Scientist: How does a binder cover exposed aromatic and aliphatic side chains while accommodating the charges around them? That is the problem at this site on a Paenibacillus phage ABA sandwich domain-containing protein.

The target sequence is: MSERVITNAEILAEPPGRELDAYIAIKVMGFKEITIVGSHYFTDPIDTQVKPYSTDISAAWEVEEQIKELGLTVEYTGSLKQVVLGTGEYVGMFDFIHATAEQRCKAALLAVIGGSGNE

The starting 73-residue minibinder is: NGLSREEKGAVYMEMLSAALKAENLDEAIEEIRKIANAAPGYKVKNETEFIEIARRVYLLAEAMKELMERANQ

The two are predicted to dock like this:
């Protein structure tokens, strides 16, 4: 875990769900660890369940707000174009405005990894 | 009967132009709302969807402003 760097390809291939949500919680939202109890993922404090960032637009808003707090809006918007382009050939304002929770989460992860010094 | 992808894109570009001039999100939302209300055939499901759209237009505007500032450095 601590010895591996998550690649862009692995991020793009990650399906929406609790694993992607866990990545978001740690890498973007700033939680320190994830505790697994049965099929449920929890953040610190342990009584807070990991939000469905990658499947719920309301939760994805929090991810975008965090990206703004991190000062990564340029990186995020560039990554979002990359993610949306990967699902089709047309990319424009409509595709950016209506990006899914999954696409936003992937773009946020790409922005944080790309902005953290692996440039 | 709603607007096409291209027609909505044109409305969003007008909103982006207004957001680029805004000093904050609240000001951007006010101007974006005027544009949405004036755009023939443009509809959103509810206030929550409208605010979500406006916030993303403003996010893009902020990214463009930051990119321009980086170019000046």
């Amino acid at each position: 875990m601590s010895e591996r760097v998550i690649t862009n390809a692995e991020i793009l291939a990650e399906p929406p769900g609790r694993e992607l949500d866990a990545y978001i919680a740690i890498k973007v939202m700033g939680f320190k660890e994830i505790t697994i109890v049965g099929s449920h993922y929890f953040t610190d404090p342990i009584d807070t369940q990991v939000k469905p960032y990658s499947t719920d637009i309301s939760a994805a808003w929090e991810v975008e707000e965090q990206i703004k707090e991190l000062g990564l809006t340029v990186e995020y918007t560039g990554s979002l174009k990359q993610v949306v382009l990967g699902t089709g050939e047309y990319v424009g304002m409509f595709d950016f405005i209506h990006a899914t929770a999954e696409q936003r989460c992937k773009a946020a992860l790409l922005a944080v990894i790309g902005g953290s010094g692996n440039e | 009967n709603g607007l096409s992808r291209e027609e909505k894109g044109a409305v969003y570009m007008e909103m982006l132009s207004a957001a680029l001039k805004a000093e904050n999100l609240d000001e951007a939302i006010e101007e974006i709302r005027k544009i949405a209300n004036a755009a023939p055939g443009y509809k959103v499901k509810n206030e929550t969807e409208f605010i979500e759209i406006a916030r993303r237009v403003y996010l893009l505007a902020e990214a463009m402003k930051e990119l321009m500032e980086r170019a000046n450095q």

Colleague: Each variant is compared with the parent, the best design so far. All structures and outcomes are computed rather than measured.

Scientist: Does A63D, in the binder's helix 3, make it a weaker binder?

Colleague: Yes, it is predicted to be much weaker. Alanine sits against target T73 and T77, whereas the aspartate variant has no reliable placement. Probably this snug spot cannot take a larger, charged group.

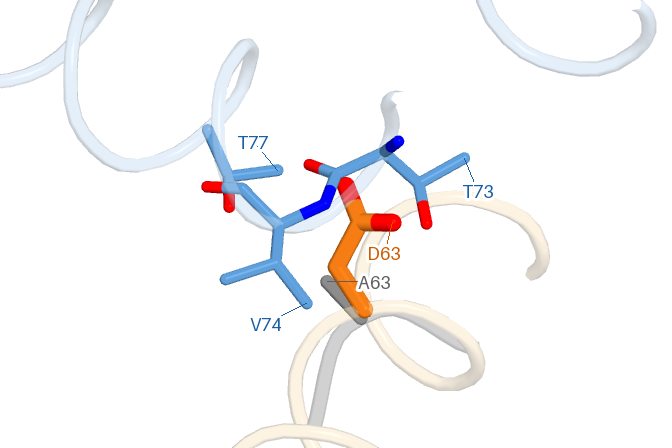
A63D overlaid on the parent's pose near target T73, V74 and T77, with the old side chain gray, the new one orange and target residues blue. Throughout, dashed lines are the polar contacts of just the one model drawn; the text goes by what most predictions agree on, which may be fewer bonds.

Scientist: Should I53K be considered a gain-of-binding variant?

Colleague: No, predicted binding falls sharply. The helix 3 isoleucine lies against target I97 and H98; with lysine, no dependable complex emerges. Burying a charge there is a likely cost.

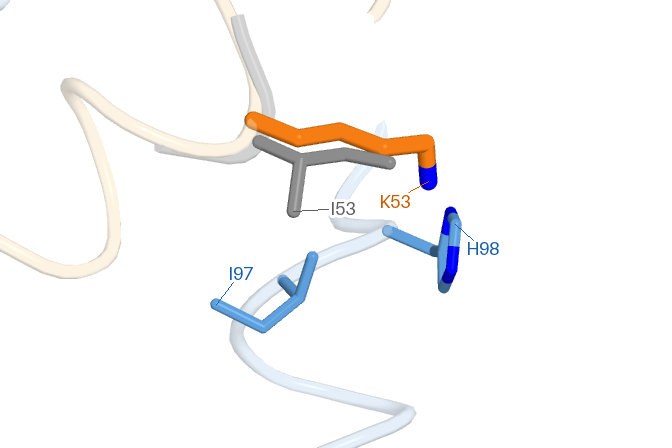
I53K overlaid on the parent's pose beside target I97 and H98.

Scientist: How does T48I with R56Y rank against the parent?

Colleague: Far below it in predicted binding. In binder helix 3, T48 has no lasting contact, while R56 hydrogen-bonds to the target's I97 backbone and rests against I97 and R104. The variant's position is uncertain. Tyrosine may crowd the site, but neither substitution is isolated.

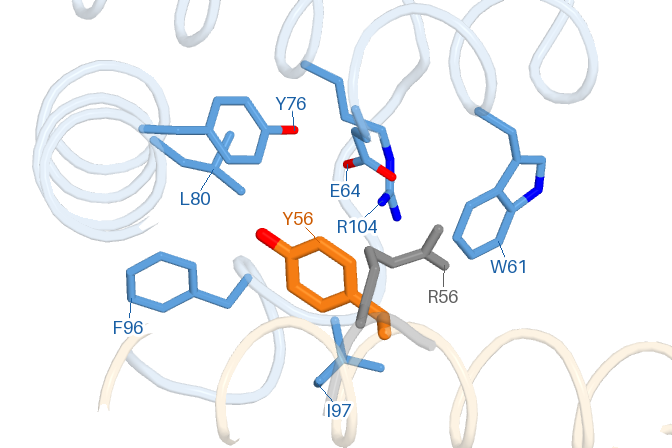
R56Y among target W61, F96, I97 and R104.

Scientist: Consider E66Q. Does it raise, lower or preserve binding?

Colleague: It preserves predicted binding. Both side chains lean on target V74 from helix 3, so the charge seems dispensable. Binder I51 also picks up target W61, but the parent stays.

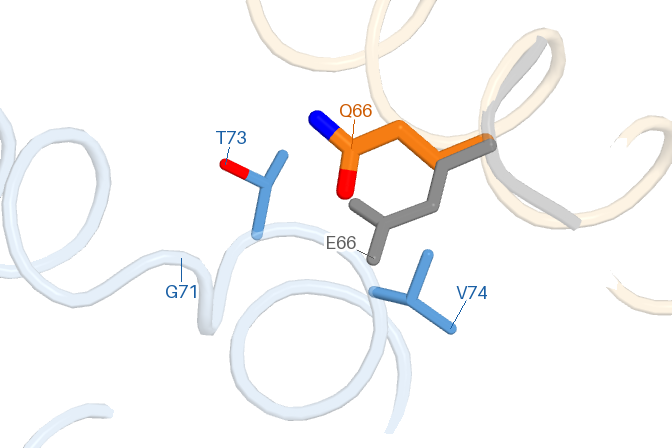
E66Q near target G71, T73 and V74.

Scientist: Would G9D with R56S bind less well than the parent?

Colleague: No, it is expected to bind better, and both substitutions carry forward. In helix 1, glycine only grazes target M93, while aspartate hydrogen-bonds to target Y90 and the F94 backbone. Serine still touches target I97, gives up the backbone bond, and hydrogen-bonds to target R104, where arginine puts two positive charges together. Binder E52 loses its salt bridge to R104, and binder L60 its contact with M93. The new bonds, reduced repulsion or both could explain the gain.

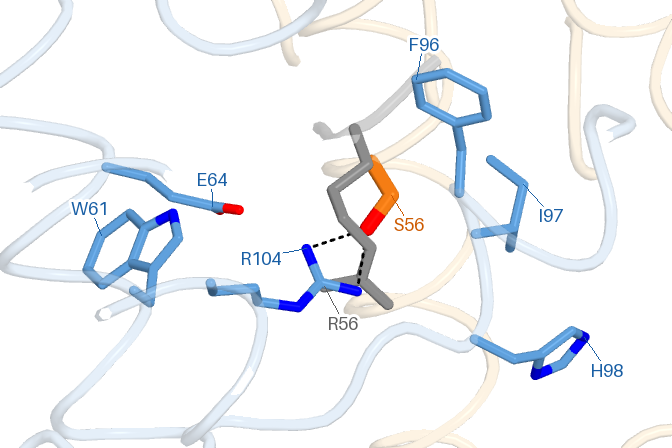
R56S near target I97, H98 and R104.

Scientist: Is K8Y affinity-enhancing, affinity-reducing or neutral?

Colleague: Affinity-enhancing in the prediction, so it becomes the parent. Both lysine and tyrosine meet target F94 from helix 1. An aromatic ring plausibly offers that phenylalanine a broader surface than a flexible chain does.

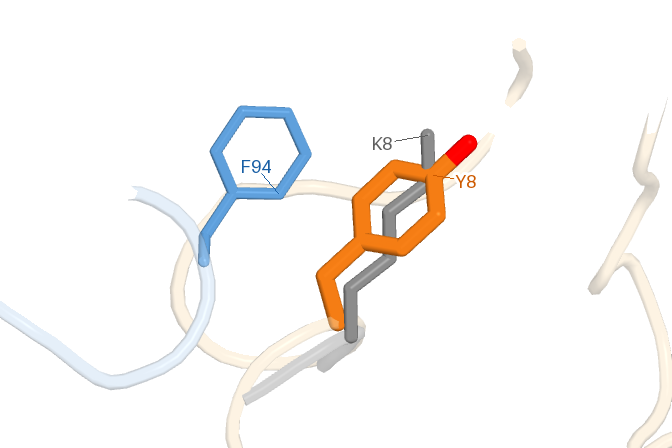
K8Y beside target F94.

Scientist: Does D9E with R55P weaken binding?

Colleague: Yes, greatly, by prediction. Glutamate keeps aspartate's bond to the target's F94 backbone, adds one to the M93 backbone, and touches G92 and M93. Proline retains arginine's contact with target W61 but loses the salt bridge to target E65. Lacking a backbone amide hydrogen, it may also distort helix 3, where binder I53 and L59 lose contacts. This pair alone cannot assign blame.

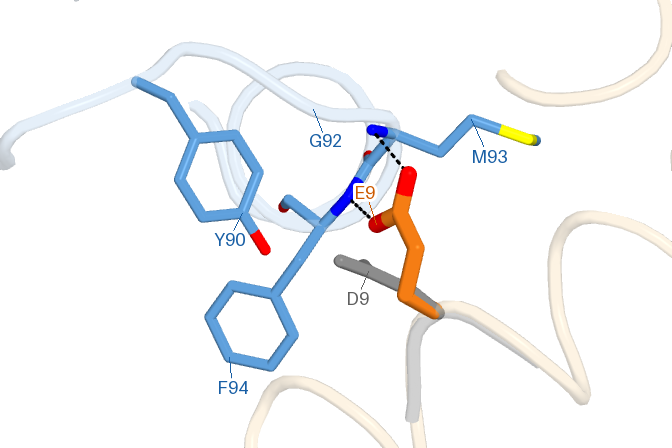
D9E near target Y90, G92, M93 and F94.

Scientist: Does I53L with R55Y count as a gain of binding?

Colleague: No, it is a large computed loss. Leucine keeps isoleucine's partners, target I97 and H98. Tyrosine lies against target W61 and E65 but cannot replace arginine's salt bridge, and the bridge from binder E62 to target K68 also disappears. Lost charge pairing or leucine's different shape could be responsible.

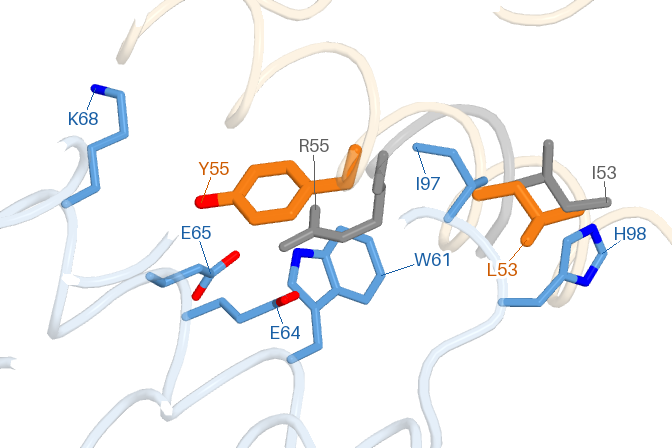
R55Y and I53L with target W61, E65, K68, I97 and H98.

Scientist: Where does M13H with L59S rank?

Colleague: Below the parent in modelled binding. Methionine in helix 1 rests on target M93, which histidine hardly reaches. Leucine in helix 3 spans target E64, K68, T73 and Y76, while serine only hydrogen-bonds to E64. Both substitutions sacrifice nonpolar contact, which new backbone bonds elsewhere apparently fail to repay.

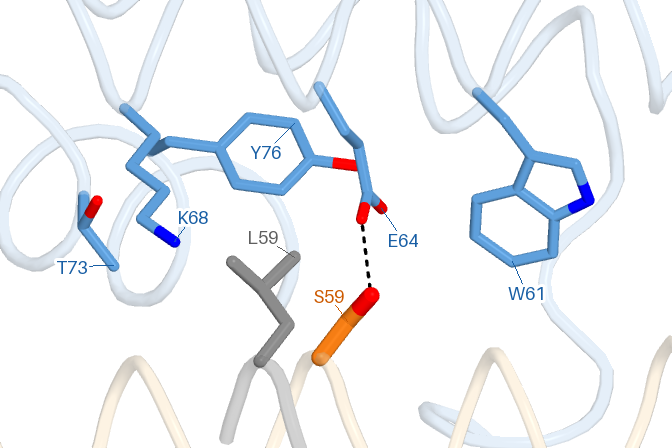
L59S among target E64, K68, T73 and Y76.

Scientist: Take R55L. Is binding raised, lowered or preserved?

Colleague: Lowered, the prediction says. Leucine still meets target W61, but the salt bridges to target E65 and, from binder E62, to target K68 vanish. As with proline and tyrosine, touching the tryptophan seems insufficient without the positive charge.

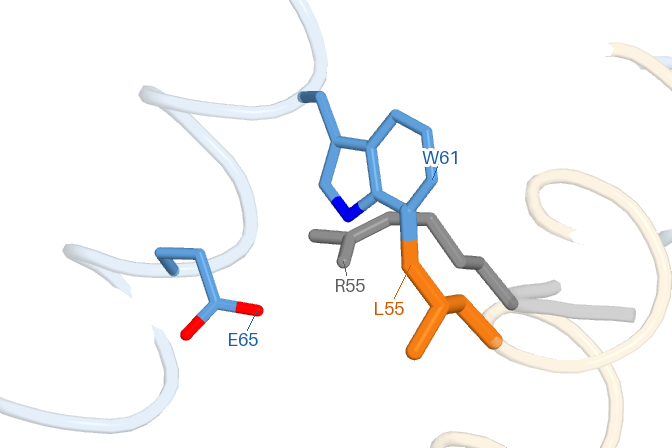
R55L beside target W61 and E65.

Scientist: Would I53L with E62Q bind less well?

Colleague: Yes, far less well, as modelled. Leucine again contacts target I97 and H98, while glutamine trades the helix 3 salt bridge with target K68 for a glancing touch. Both I53L variants fare very poorly, but both also lose that bridge, so the causes remain entangled.

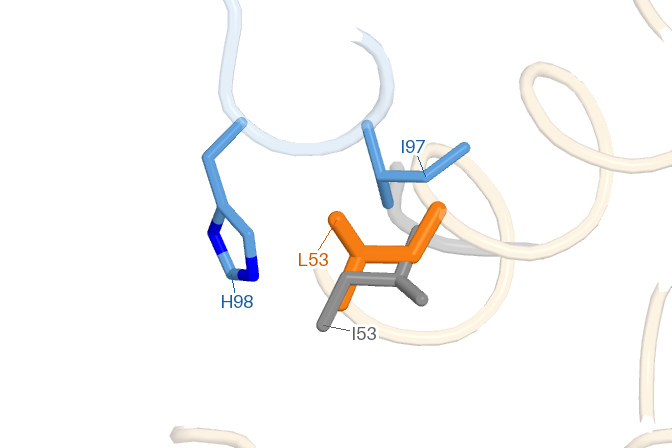
I53L beside target I97 and H98.

Scientist: How would you classify E66I for affinity?

Colleague: Predicted neutral, so the parent stays. Isoleucine takes over glutamate's contact with target V74. Binder A63 also reaches V74, while binder R70 loses its salt bridge to target E75. A greasier side chain brings no evident advantage here.

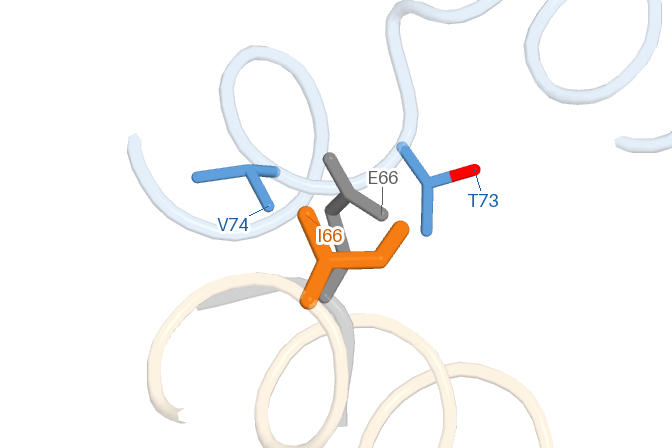
E66I near target T73 and V74.

Scientist: Does D9E alone make a weaker binder?

Colleague: Not weaker, just equivalent in the prediction, and it is not kept. Both acids bond to the target's F94 backbone, and glutamate's extra contacts with G92 and M93 add no apparent benefit. That points to R55P as the damaging half of the earlier pair.

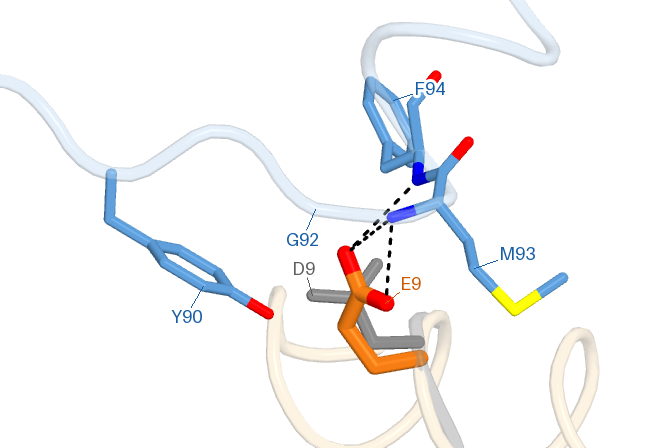
D9E with target Y90, G92, M93 and F94.

Scientist: Is I51S a gain-of-binding variant?

Colleague: No, it loses predicted binding. Either residue touches target W61 from helix 3, and binder L60 even regains target M93, so the contacts alone do not explain it. Small, polar serine may cover the tryptophan less effectively.

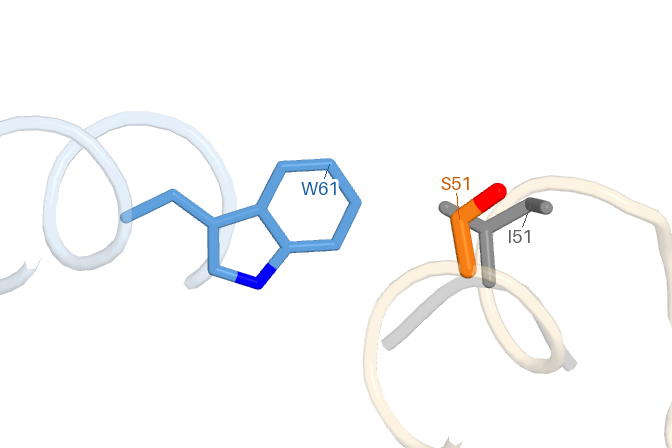
I51S beside target W61.

Scientist: How should T48L with E52D be ranked?

Colleague: Above the parent in predicted binding, and both are kept. Leucine reaches target I57 and W61, where threonine has no stable partner. Aspartate keeps glutamate's contacts with those two residues, adding a hydrogen bond to W61 and a salt bridge to target R104, although binder S56 loses its bond to R104. Either nonpolar coverage or polar pairing could supply the gain.

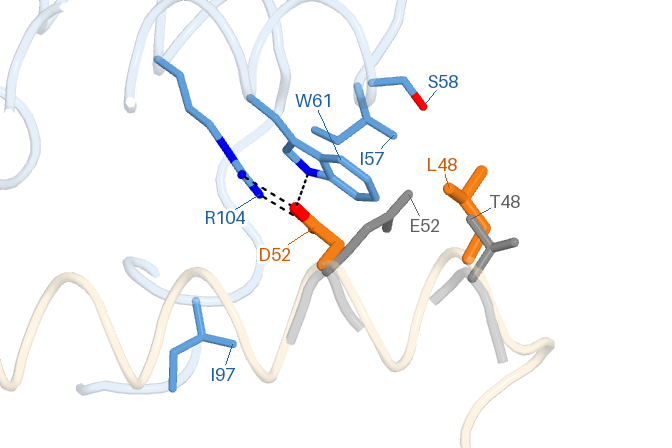
E52D and T48L near target I57, W61 and R104.

Scientist: Consider R70W. Does it raise, lower or preserve binding?

Colleague: Computed binding is preserved, and the parent stays. Arginine, near the end of helix 3, touches target V74 and pairs with target E75. Tryptophan makes no persistent contact, though binder A63 gains V74. As with E66I, this salt bridge looks expendable.

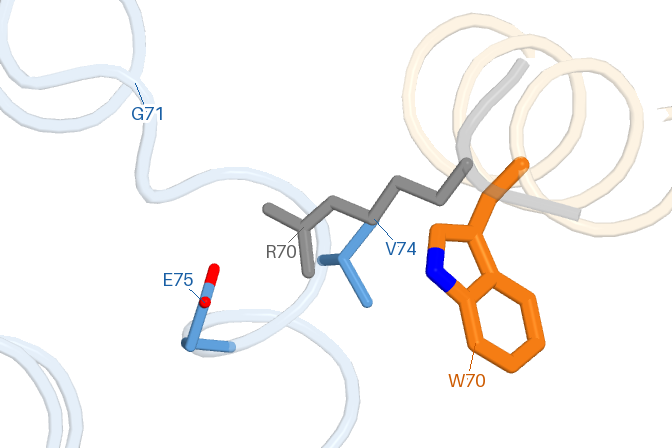
R70W near target G71, V74 and E75.

Scientist: Which design is best overall?

Colleague: The one carrying K8Y, G9D, T48L, E52D and R56S. It is predicted to bind far better than the start, with a confidently modelled interface.

Its sequence is: NGLSREEYDAVYMEMLSAALKAENLDEAIEEIRKIANAAPGYKVKNELEFIDIARSVYLLAEAMKELMERANQ

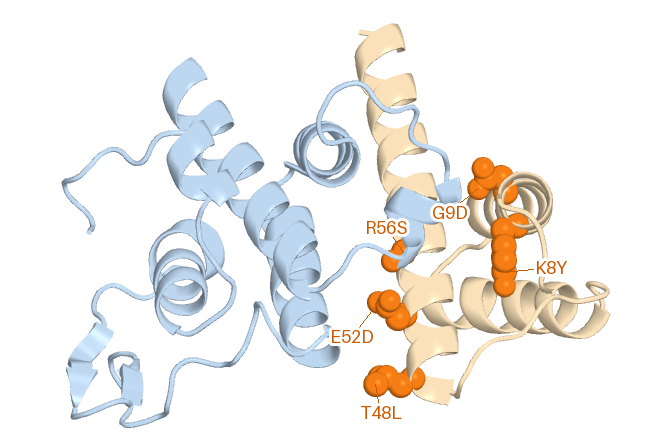
The final complex, with the target pale blue, the binder pale orange and side chains that differ from the start as orange spheres.

Scientist: What does this target want from a binder?

Colleague: In helix 1, the predictions favor an aromatic residue at 8 against target F94 and an acid at 9 bonding to its backbone, with binder Y12, M13 and L16 covering target M93. In helix 3, they favor nonpolar residues at 48 and 51 over target W61, aspartate at 52 and serine at 56 near target R104, and arginine at 55 opposite target E65. They also favor keeping binder I53 and L59 for packing, E62 for target K68, and a small residue at 63. Several of these preferences rest on paired substitutions.

Binder positions 66 and 70 appear tolerant. The predictions argue against lysine at 53, aspartate at 63, serine at 51, losing the charge at 55 and, less certainly, a bulky ring at 56.